Biochemist: The target is a CSD domain-containing protein from Chondromyces: MATGTVFYFSKDKGMGVIKQDGDDAQVRVLAADIEEPETKHLITGQKVEFEVSAGAEALRALNVRVV

The starting binder is a nanobody, numbered sequentially like the target: DVQLVESGGGLVQAGGSLRLSCAASGFTFSKNNMYWGRQAPGKGREWVSGITYGGGQAAYASSVKGRFTISRDNAKNTLYLQMNNLKPEDTALYYCVKEEITVDVVADDIITIFYWGQGTQVTVSS

Structure prediction before any mutation:
């Protein structure tokens, strides 16, 4: 379980970047991995909880929830 | 200039171990996610392992999970890969990889660039 703050999210491209708490590590997030029932986007400044995993190519945030 | 210099490769018998190192310079190492990749003879490049820049999260390809351990020493600007129980199919050129994520708010774009080192050869004999 990791926490962070949304740095940027492109609604049109369905992807964003989270800055992880503590060390500000940047982690990508995809709209499909957002666990909000109605909304598949994030807003800059939102606080989030997530899991980090390596996908096929790179680390990304999974199971992203706004807190 | 980003520089990634891998070392620690060599010839080893199956079941053996090697520890790879990557000396990084030209960027703030402690602010960058890092990865190991590899390329076996006649095949494309594949991801092996990744680690967040704080060192709190690490991930592994299924083929190496349980045998390889990624780590980093931010004070020494160095990335490591401990490879245990090596198999002939682990034979490859191993690369240190730096991720760079750039957000372009004006273009509404997120650009990810990966910098790859020159590689260090690992050869596992049966």
């Amino acid at each position: 379980m990791a926490t962070g703050t949304v740095f940027y999210f492109s609604k049109d491209k369905g992807m964003g970047v989270i800055k992880q708490d503590g060390d500000d590590a940047q982690v990508r997030v995809l709209a499909a991995d957002i666990e909000e029932p109605e909304t598949k986007h994030l807003i800059t400044g939102q606080k989030v909880e997530f899991e980090v995993s390596a996908g096929a190519e790179a680390l990304r945030a999974l199971n992203v929830r706004v807190v | 200039d980003v520089q990634l210099v891998e070392s620690g490769g060599g010839l080893v018998q199956a079941g053996g171990s090697l520890r790879l190192s990557c000396a990084a310079s030209g960027f703030t190492f402690s602010k960058n996610n890092m990865y190991w990749g590899r390329q076996a003879p006649g095949k494309g490049r594949e991801w092996v392992s990744g680690i967040t820049y704080g060192g709190g999260q690490a991930a592994y390809a299924s083929s190496v999970k349980g045998r390889f351990t990624i780590s980093r020493d931010n004070a020494k600007n160095t990335l490591y890969l401990q490879m245990n129980n090596l198999k002939p199919e682990d034979t490859a050129l191993y690369y240190c990889v730096k991720e760079e994520i750039t957000v372009d708010v004006v273009a509404d774009d997120i650009i990810t660039i990966f910098y790859w080192g020159q590689g260090t050869q690992v050869t596992v004999s049966s």

Structural biologist: Every structure and binding outcome here is a computer prediction, not a measurement.

Biochemist: The first candidate is Gly50Ala+Tyr53Leu, in CDR2. Gly50 grazes target Leu59, while Tyr53 packs against target Asp23, Asp24 and Ala25 and hydrogen-bonds to their backbone. Predicted gain, loss or no change?

Structural biologist: No real change, so the starting design remains the reference. Ala50 rests on target Leu59, and Leu53 covers target Asp23 and Ala25 without hydrogen bonds. Either those bonds matter little or the new packing compensates.

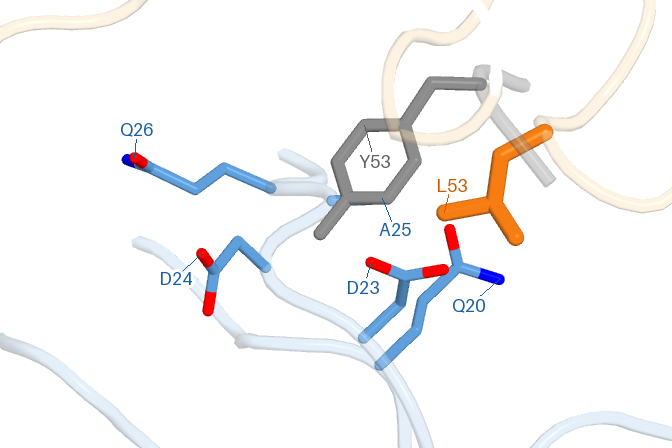
Tyr53Leu near target Asp23, Asp24 and Ala25, with the old side chain gray, the new one orange and target residues blue. Each close-up shows one of several predicted models, with close polar atoms joined by dashes; the text goes by what most predictions agree on, which may be fewer bonds.

Biochemist: Ile110, in CDR3, lies against target Tyr8, Met15, Gly16 and Val17. Is the Ile110Leu variant predicted to hold on as well as before?

Structural biologist: No, less well. Leucine keeps the other contacts but loses target Tyr8, and binder Ile101 leaves target Gln26. Isoleucine branches nearer the backbone, which probably fits this hydrophobic patch better.

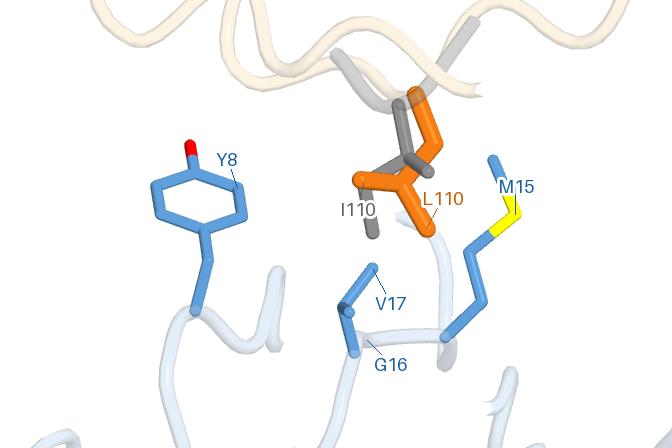
Ile110Leu beside target Tyr8, Met15, Gly16 and Val17.

Biochemist: Gln57, in CDR2, touches target Val52. Is Gln57Ser predicted to enhance affinity, reduce it or be neutral?

Structural biologist: Enhance it, and this becomes the reference. Serine keeps that contact and hydrogen-bonds to target Gln20. Binder Thr52 also bonds to Gln20, and the binder's Gly56 backbone to target Asp23. The shorter side chain seems to let the loop settle closer.

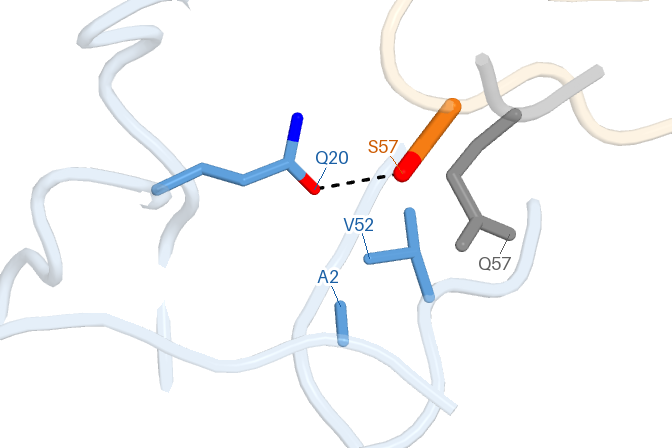
Gln57Ser with target Ala2, Gln20 and Val52.

Biochemist: Next is Ala59Leu, in CDR2, where alanine sits against target Ser53 and Ala54. Gain, loss or no change in the prediction?

Structural biologist: A large loss. Leucine additionally reaches target Val52 and Leu59, but the bonds from binder Thr52 to target Gln20 and binder Gly56 to target Asp23 disappear. The extra bulk probably wedges the loop out of position.

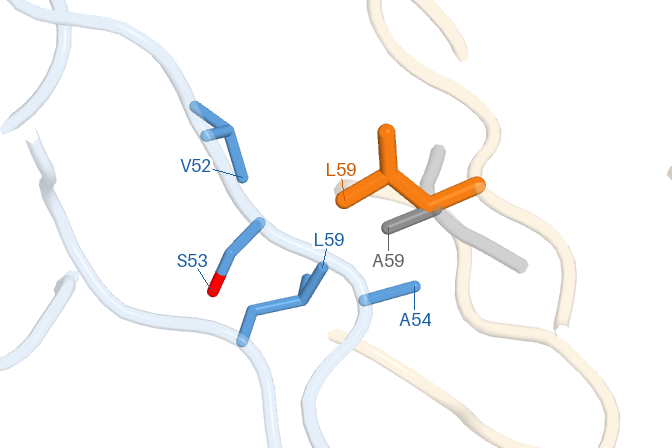
Ala59Leu among target Val52, Ser53, Ala54 and Leu59.

Biochemist: Tyr35, in CDR1, leans on target Ala58 and Leu59 and hydrogen-bonds to the latter's backbone. Should we expect Tyr35Phe to hold on as well?

Structural biologist: Yes, about as well, and the reference stays. The ring keeps both packing contacts, so the hydroxyl's bond appears dispensable.

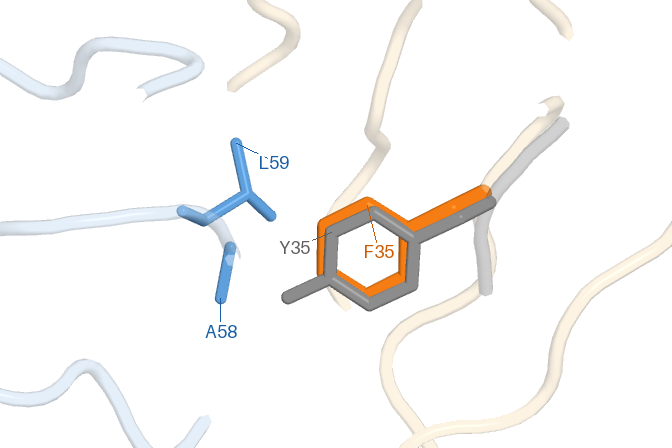
Tyr35Phe next to target Ala58 and Leu59.

Biochemist: Now Gly50Asp+Ser57Thr+Ala59Val. Gly50 skims target Leu59, Ser57 bonds to target Gln20 and touches Val52, and Ala59 meets target Ser53 and Ala54. How would you classify the predicted effect on affinity?

Structural biologist: Strongly reducing. Asp50 puts a charge against hydrophobic target Leu59, Thr57 only brushes target Ala54, and Val59 packs on that alanine alone. The loop's bonds to target Gln20 and Asp23 from positions 52, 56 and 57 vanish. Crowding or charge burial could be responsible, but the mutations can't be separated.

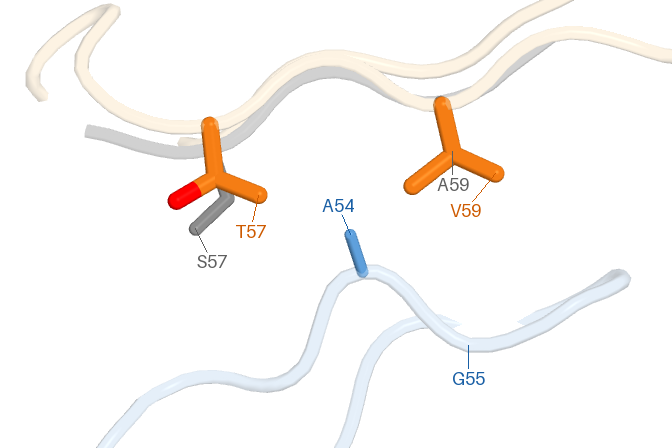
Ala59Val and Ser57Thr near target Ala54 and Gly55, with the old binder overlaid on the new pose.

Biochemist: In Gly56Leu+Phe114Tyr, the glycine's backbone bonds to target Asp23, and the CDR3 phenylalanine touches target Ala58. Is a gain, a loss or no change predicted?

Structural biologist: A gain, giving a new reference. Leu56 lies across target Gln20, Gly22 and Asp23, while Tyr114 keeps the Ala58 contact. Covering more of that target loop plausibly helps, though neither mutation is tested alone.

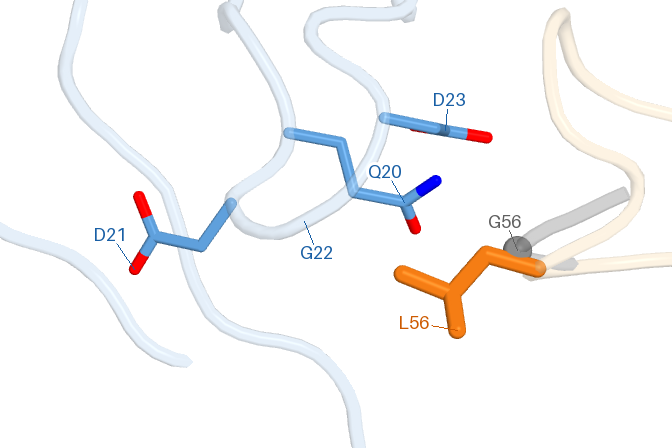
Gly56Leu against target Gln20, Asp21, Gly22 and Asp23.

Biochemist: Take Ile51Thr+Tyr53Trp. Ile51 hardly reaches target Leu59; Tyr53 now covers target Asp23 through Ala25 and bonds to Gln26. Does the modelled hold match the reference's?

Structural biologist: Yes, roughly, so neither is kept. Thr51 remains marginal, and Trp53 packs along target Asp24 through Gln26, perhaps trading a hydrogen bond for comparable ring contact.

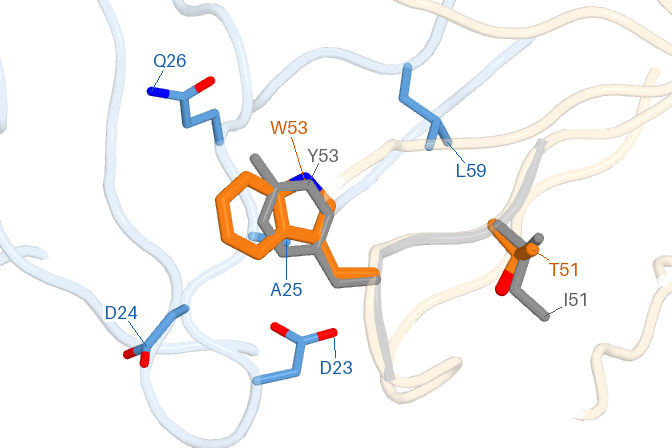
Tyr53Trp and Ile51Thr with target Asp23 through Gln26 and Leu59.

Biochemist: Glu99, in CDR3, makes only glancing contact with target Gln26 and Ala58. Is Glu99Gln expected to be affinity-enhancing, reducing or neutral?

Structural biologist: Reducing. Glutamine brushes the same residues plus target Arg28, so the contacts don't explain it. Losing a longer-range attraction to that arginine is one possibility.

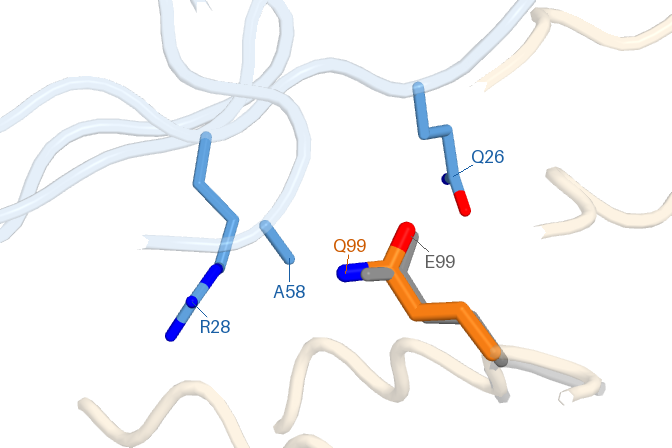
Glu99Gln near target Gln26, Arg28 and Ala58.

Biochemist: What about Tyr53Trp alone, replacing the tyrosine that covers target Asp23 through Ala25 and bonds to Gln26? Predicted gain, loss or no change?

Structural biologist: Essentially no change, and it isn't adopted. Tryptophan again spans target Asp24 through Gln26. This site seems to accommodate different large side chains, and Ile51Thr apparently made little difference earlier.

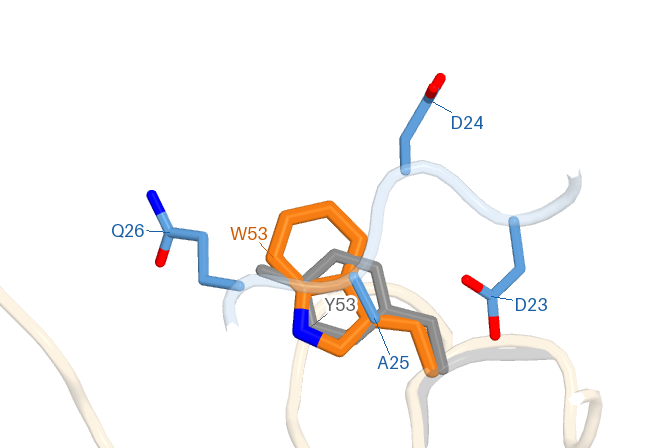
Tyr53Trp alongside target Asp23, Asp24, Ala25 and Gln26.

Biochemist: Thr52, in CDR2, hydrogen-bonds to target Gln20 and Asp23 and touches Ala25. Is Thr52Phe predicted to hold on as well?

Structural biologist: No, far less well. The ring contacts target Gln20, Ala25, Val27, Val52 and Leu59, but both hydrogen bonds go, and binder Asn33 and Ser57 lose packing. More hydrophobic contact apparently can't replace a small, well-placed hydroxyl.

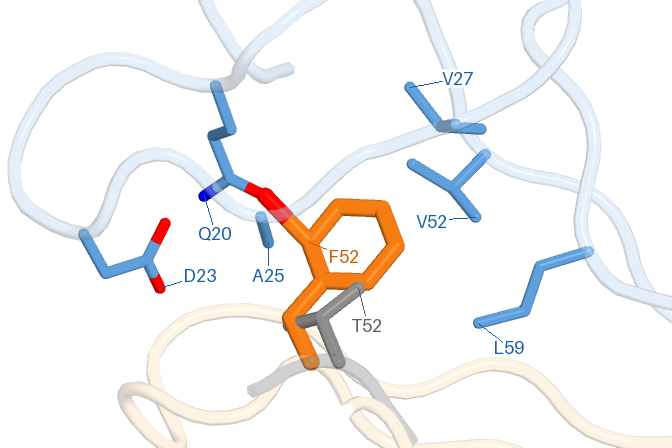
Thr52Phe amid target Gln20, Asp23, Ala25, Val27, Val52 and Leu59.

Biochemist: Next, Tyr35Ile+Tyr53Arg+Asp104Asn. Tyr35 engages target Ala58 and Leu59, Tyr53 spans target Asp23 through Gln26, and Asp104 in CDR3 grazes target Tyr8. Which category does the predicted affinity change fall in?

Structural biologist: Enhancing, so this is now the reference. Arg53 packs against target Asp23 and Ala25 and forms a salt bridge with Asp24. Ile35 scarcely touches target Ala58, and Asn104 has no stable contact. A positive charge suits that acidic stretch, but the gain belongs to the three together.

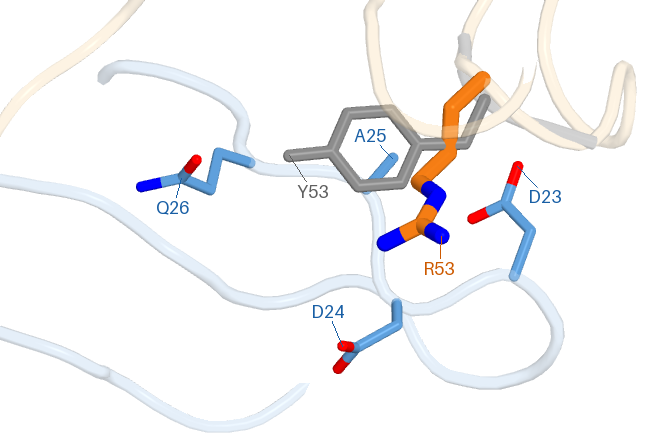
Tyr53Arg beside target Asp23, Asp24, Ala25 and Gln26.

Biochemist: Thr52His replaces the threonine that bonds to target Gln20 and Asp23 and touches Ala25. Gain, loss or no change in predicted binding?

Structural biologist: A large loss. Histidine keeps the Gln20 bond and reaches target Val27, Val52 and Leu59, but it loses Asp23, and binder Arg53 and Leu56 each lose a contact with that aspartate. As with phenylalanine, a ring seems too bulky, even a polar one.

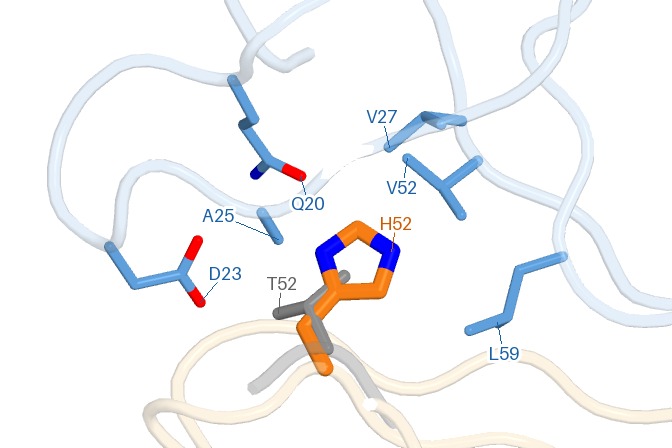
Thr52His among target Gln20, Asp23, Ala25, Val27, Val52 and Leu59.

Biochemist: Consider Gly54Tyr+Leu56Ala+Asp108Gln. Gly54 and Leu56 both bond to target Asp23 through their backbones, and Leu56 also covers it and Gly22. Asp108, in CDR3, bonds to target Tyr8, Ser10 and Lys13, though near the like-charged Asp12. Is the modelled grip as good?

Structural biologist: No, much weaker. Tyr54 and Ala56 still engage target Asp23, but the Gly22 contact goes, and binder Thr52 releases target Gln20. Gln108 has just a backbone bond to target Ser10. Any relief from repulsion seems outweighed, though no single mutation can be blamed.

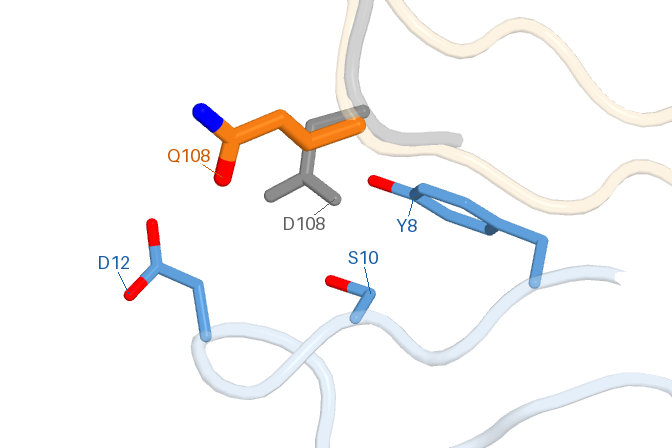
Asp108Gln near target Tyr8, Ser10 and Asp12.

Biochemist: In Ala59Leu+Ile110Gln, the alanine touches target Val52 through Ala54, and the isoleucine covers target Tyr8 and Met15 through Val17. Enhancing, reducing or neutral for predicted affinity?

Structural biologist: Strongly reducing. The new leucine trades target Ala54 for Leu59, Gln110 gives up target Met15 and Gly16, and binder Arg53 loses its salt bridge. Ala59Leu was already costly alone, and a polar amide on the hydrophobic patch may add to that.

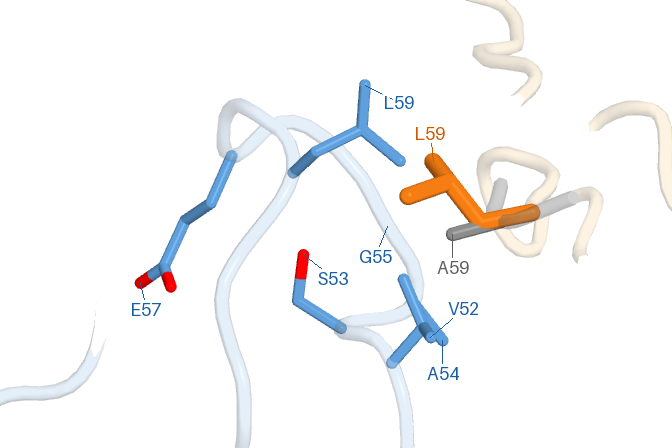
Ala59Leu with target Val52, Ser53, Ala54 and Leu59.

Biochemist: Now Ile35Tyr+Leu56Val+Ser57Arg. Ile35 skims target Ala58, Leu56 lies on target Gly22 and Asp23, and Ser57 contacts target Gln20 and Val52. Is the prediction a gain, a loss or no change?

Structural biologist: A loss. Tyr35 regains its earlier contacts, Val56 keeps leucine's, and Arg57 keeps serine's while adding target Ala2. However, binder Arg53 loses its salt bridge to target Asp24. The long arginine at 57 may shift the loop, though it isn't tested alone.

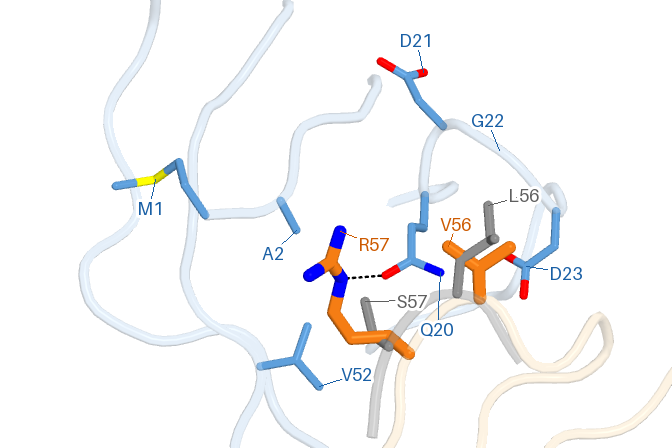
Leu56Val and Ser57Arg near target Ala2, Gln20, Gly22, Asp23 and Val52.

Biochemist: Asp109, in CDR3, forms a salt bridge with target Lys13. Is Asp109Gln expected to hold on as well?

Structural biologist: Yes, about equally, leaving the reference unchanged. Glutamine hardly touches the lysine, so the bridge probably adds little, as is common for charge pairs exposed to water.

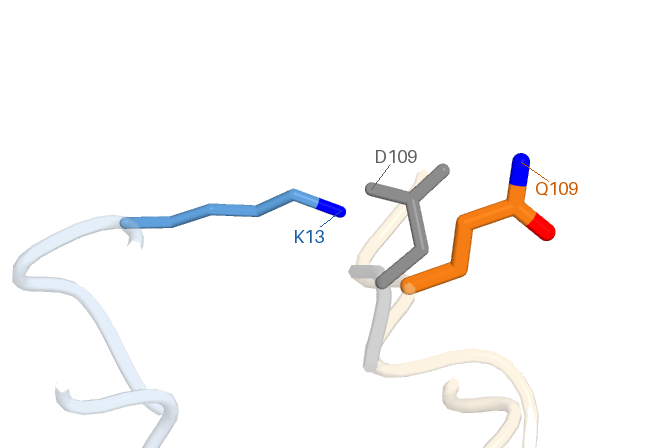
Asp109Gln next to target Lys13.

Biochemist: Which design is best overall?

Structural biologist: The one carrying Tyr35Ile+Tyr53Arg+Gly56Leu+Gln57Ser+Asp104Asn+Phe114Tyr. It is predicted to bind far better than the start, with a confidently modelled interface. Its sequence is: DVQLVESGGGLVQAGGSLRLSCAASGFTFSKNNMIWGRQAPGKGREWVSGITRGGLSAAYASSVKGRFTISRDNAKNTLYLQMNNLKPEDTALYYCVKEEITVNVVADDIITIYYWGQGTQVTVSS

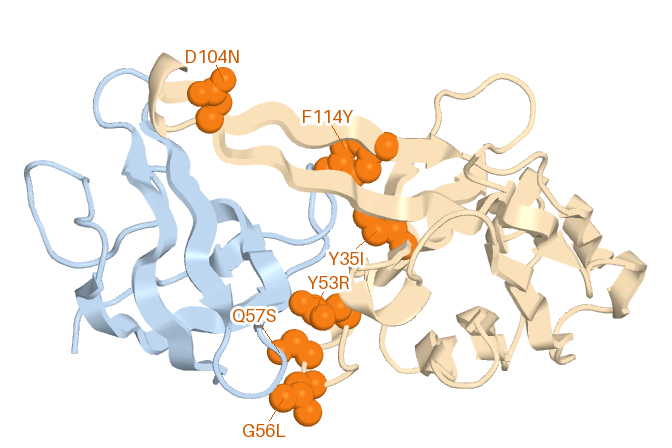
The final complex, with the target pale blue, the binder pale orange and side chains that differ from the start as orange spheres.

Biochemist: What does this target want from a binder?

Structural biologist: The predictions favor a close-fitting CDR2 against target Gln20 through Ala25. That means small hydroxyl side chains at binder Thr52 and Ser57 for hydrogen bonding, and a compact Ala59 against target Val52 through Ala54. Position 53 accepts several larger residues. Arginine there, paired with target Asp24, and leucine at 56 each belong to favorable combinations.

In CDR3, they favor isoleucine at 110 on the patch around target Tyr8, Met15 and Val17, which binder Val103 and Val105 also help cover. Glu99 is worth keeping, as is Asp108 with its hydrogen bonds, although the evidence for Asp108 is indirect. The hydroxyl at binder position 35 and the charge at 109 look optional.

Above all, they argue against rings at binder position 52 and extra bulk at 59, where added contacts come at the cost of the loop's hydrogen bonds and predicted binding falls sharply.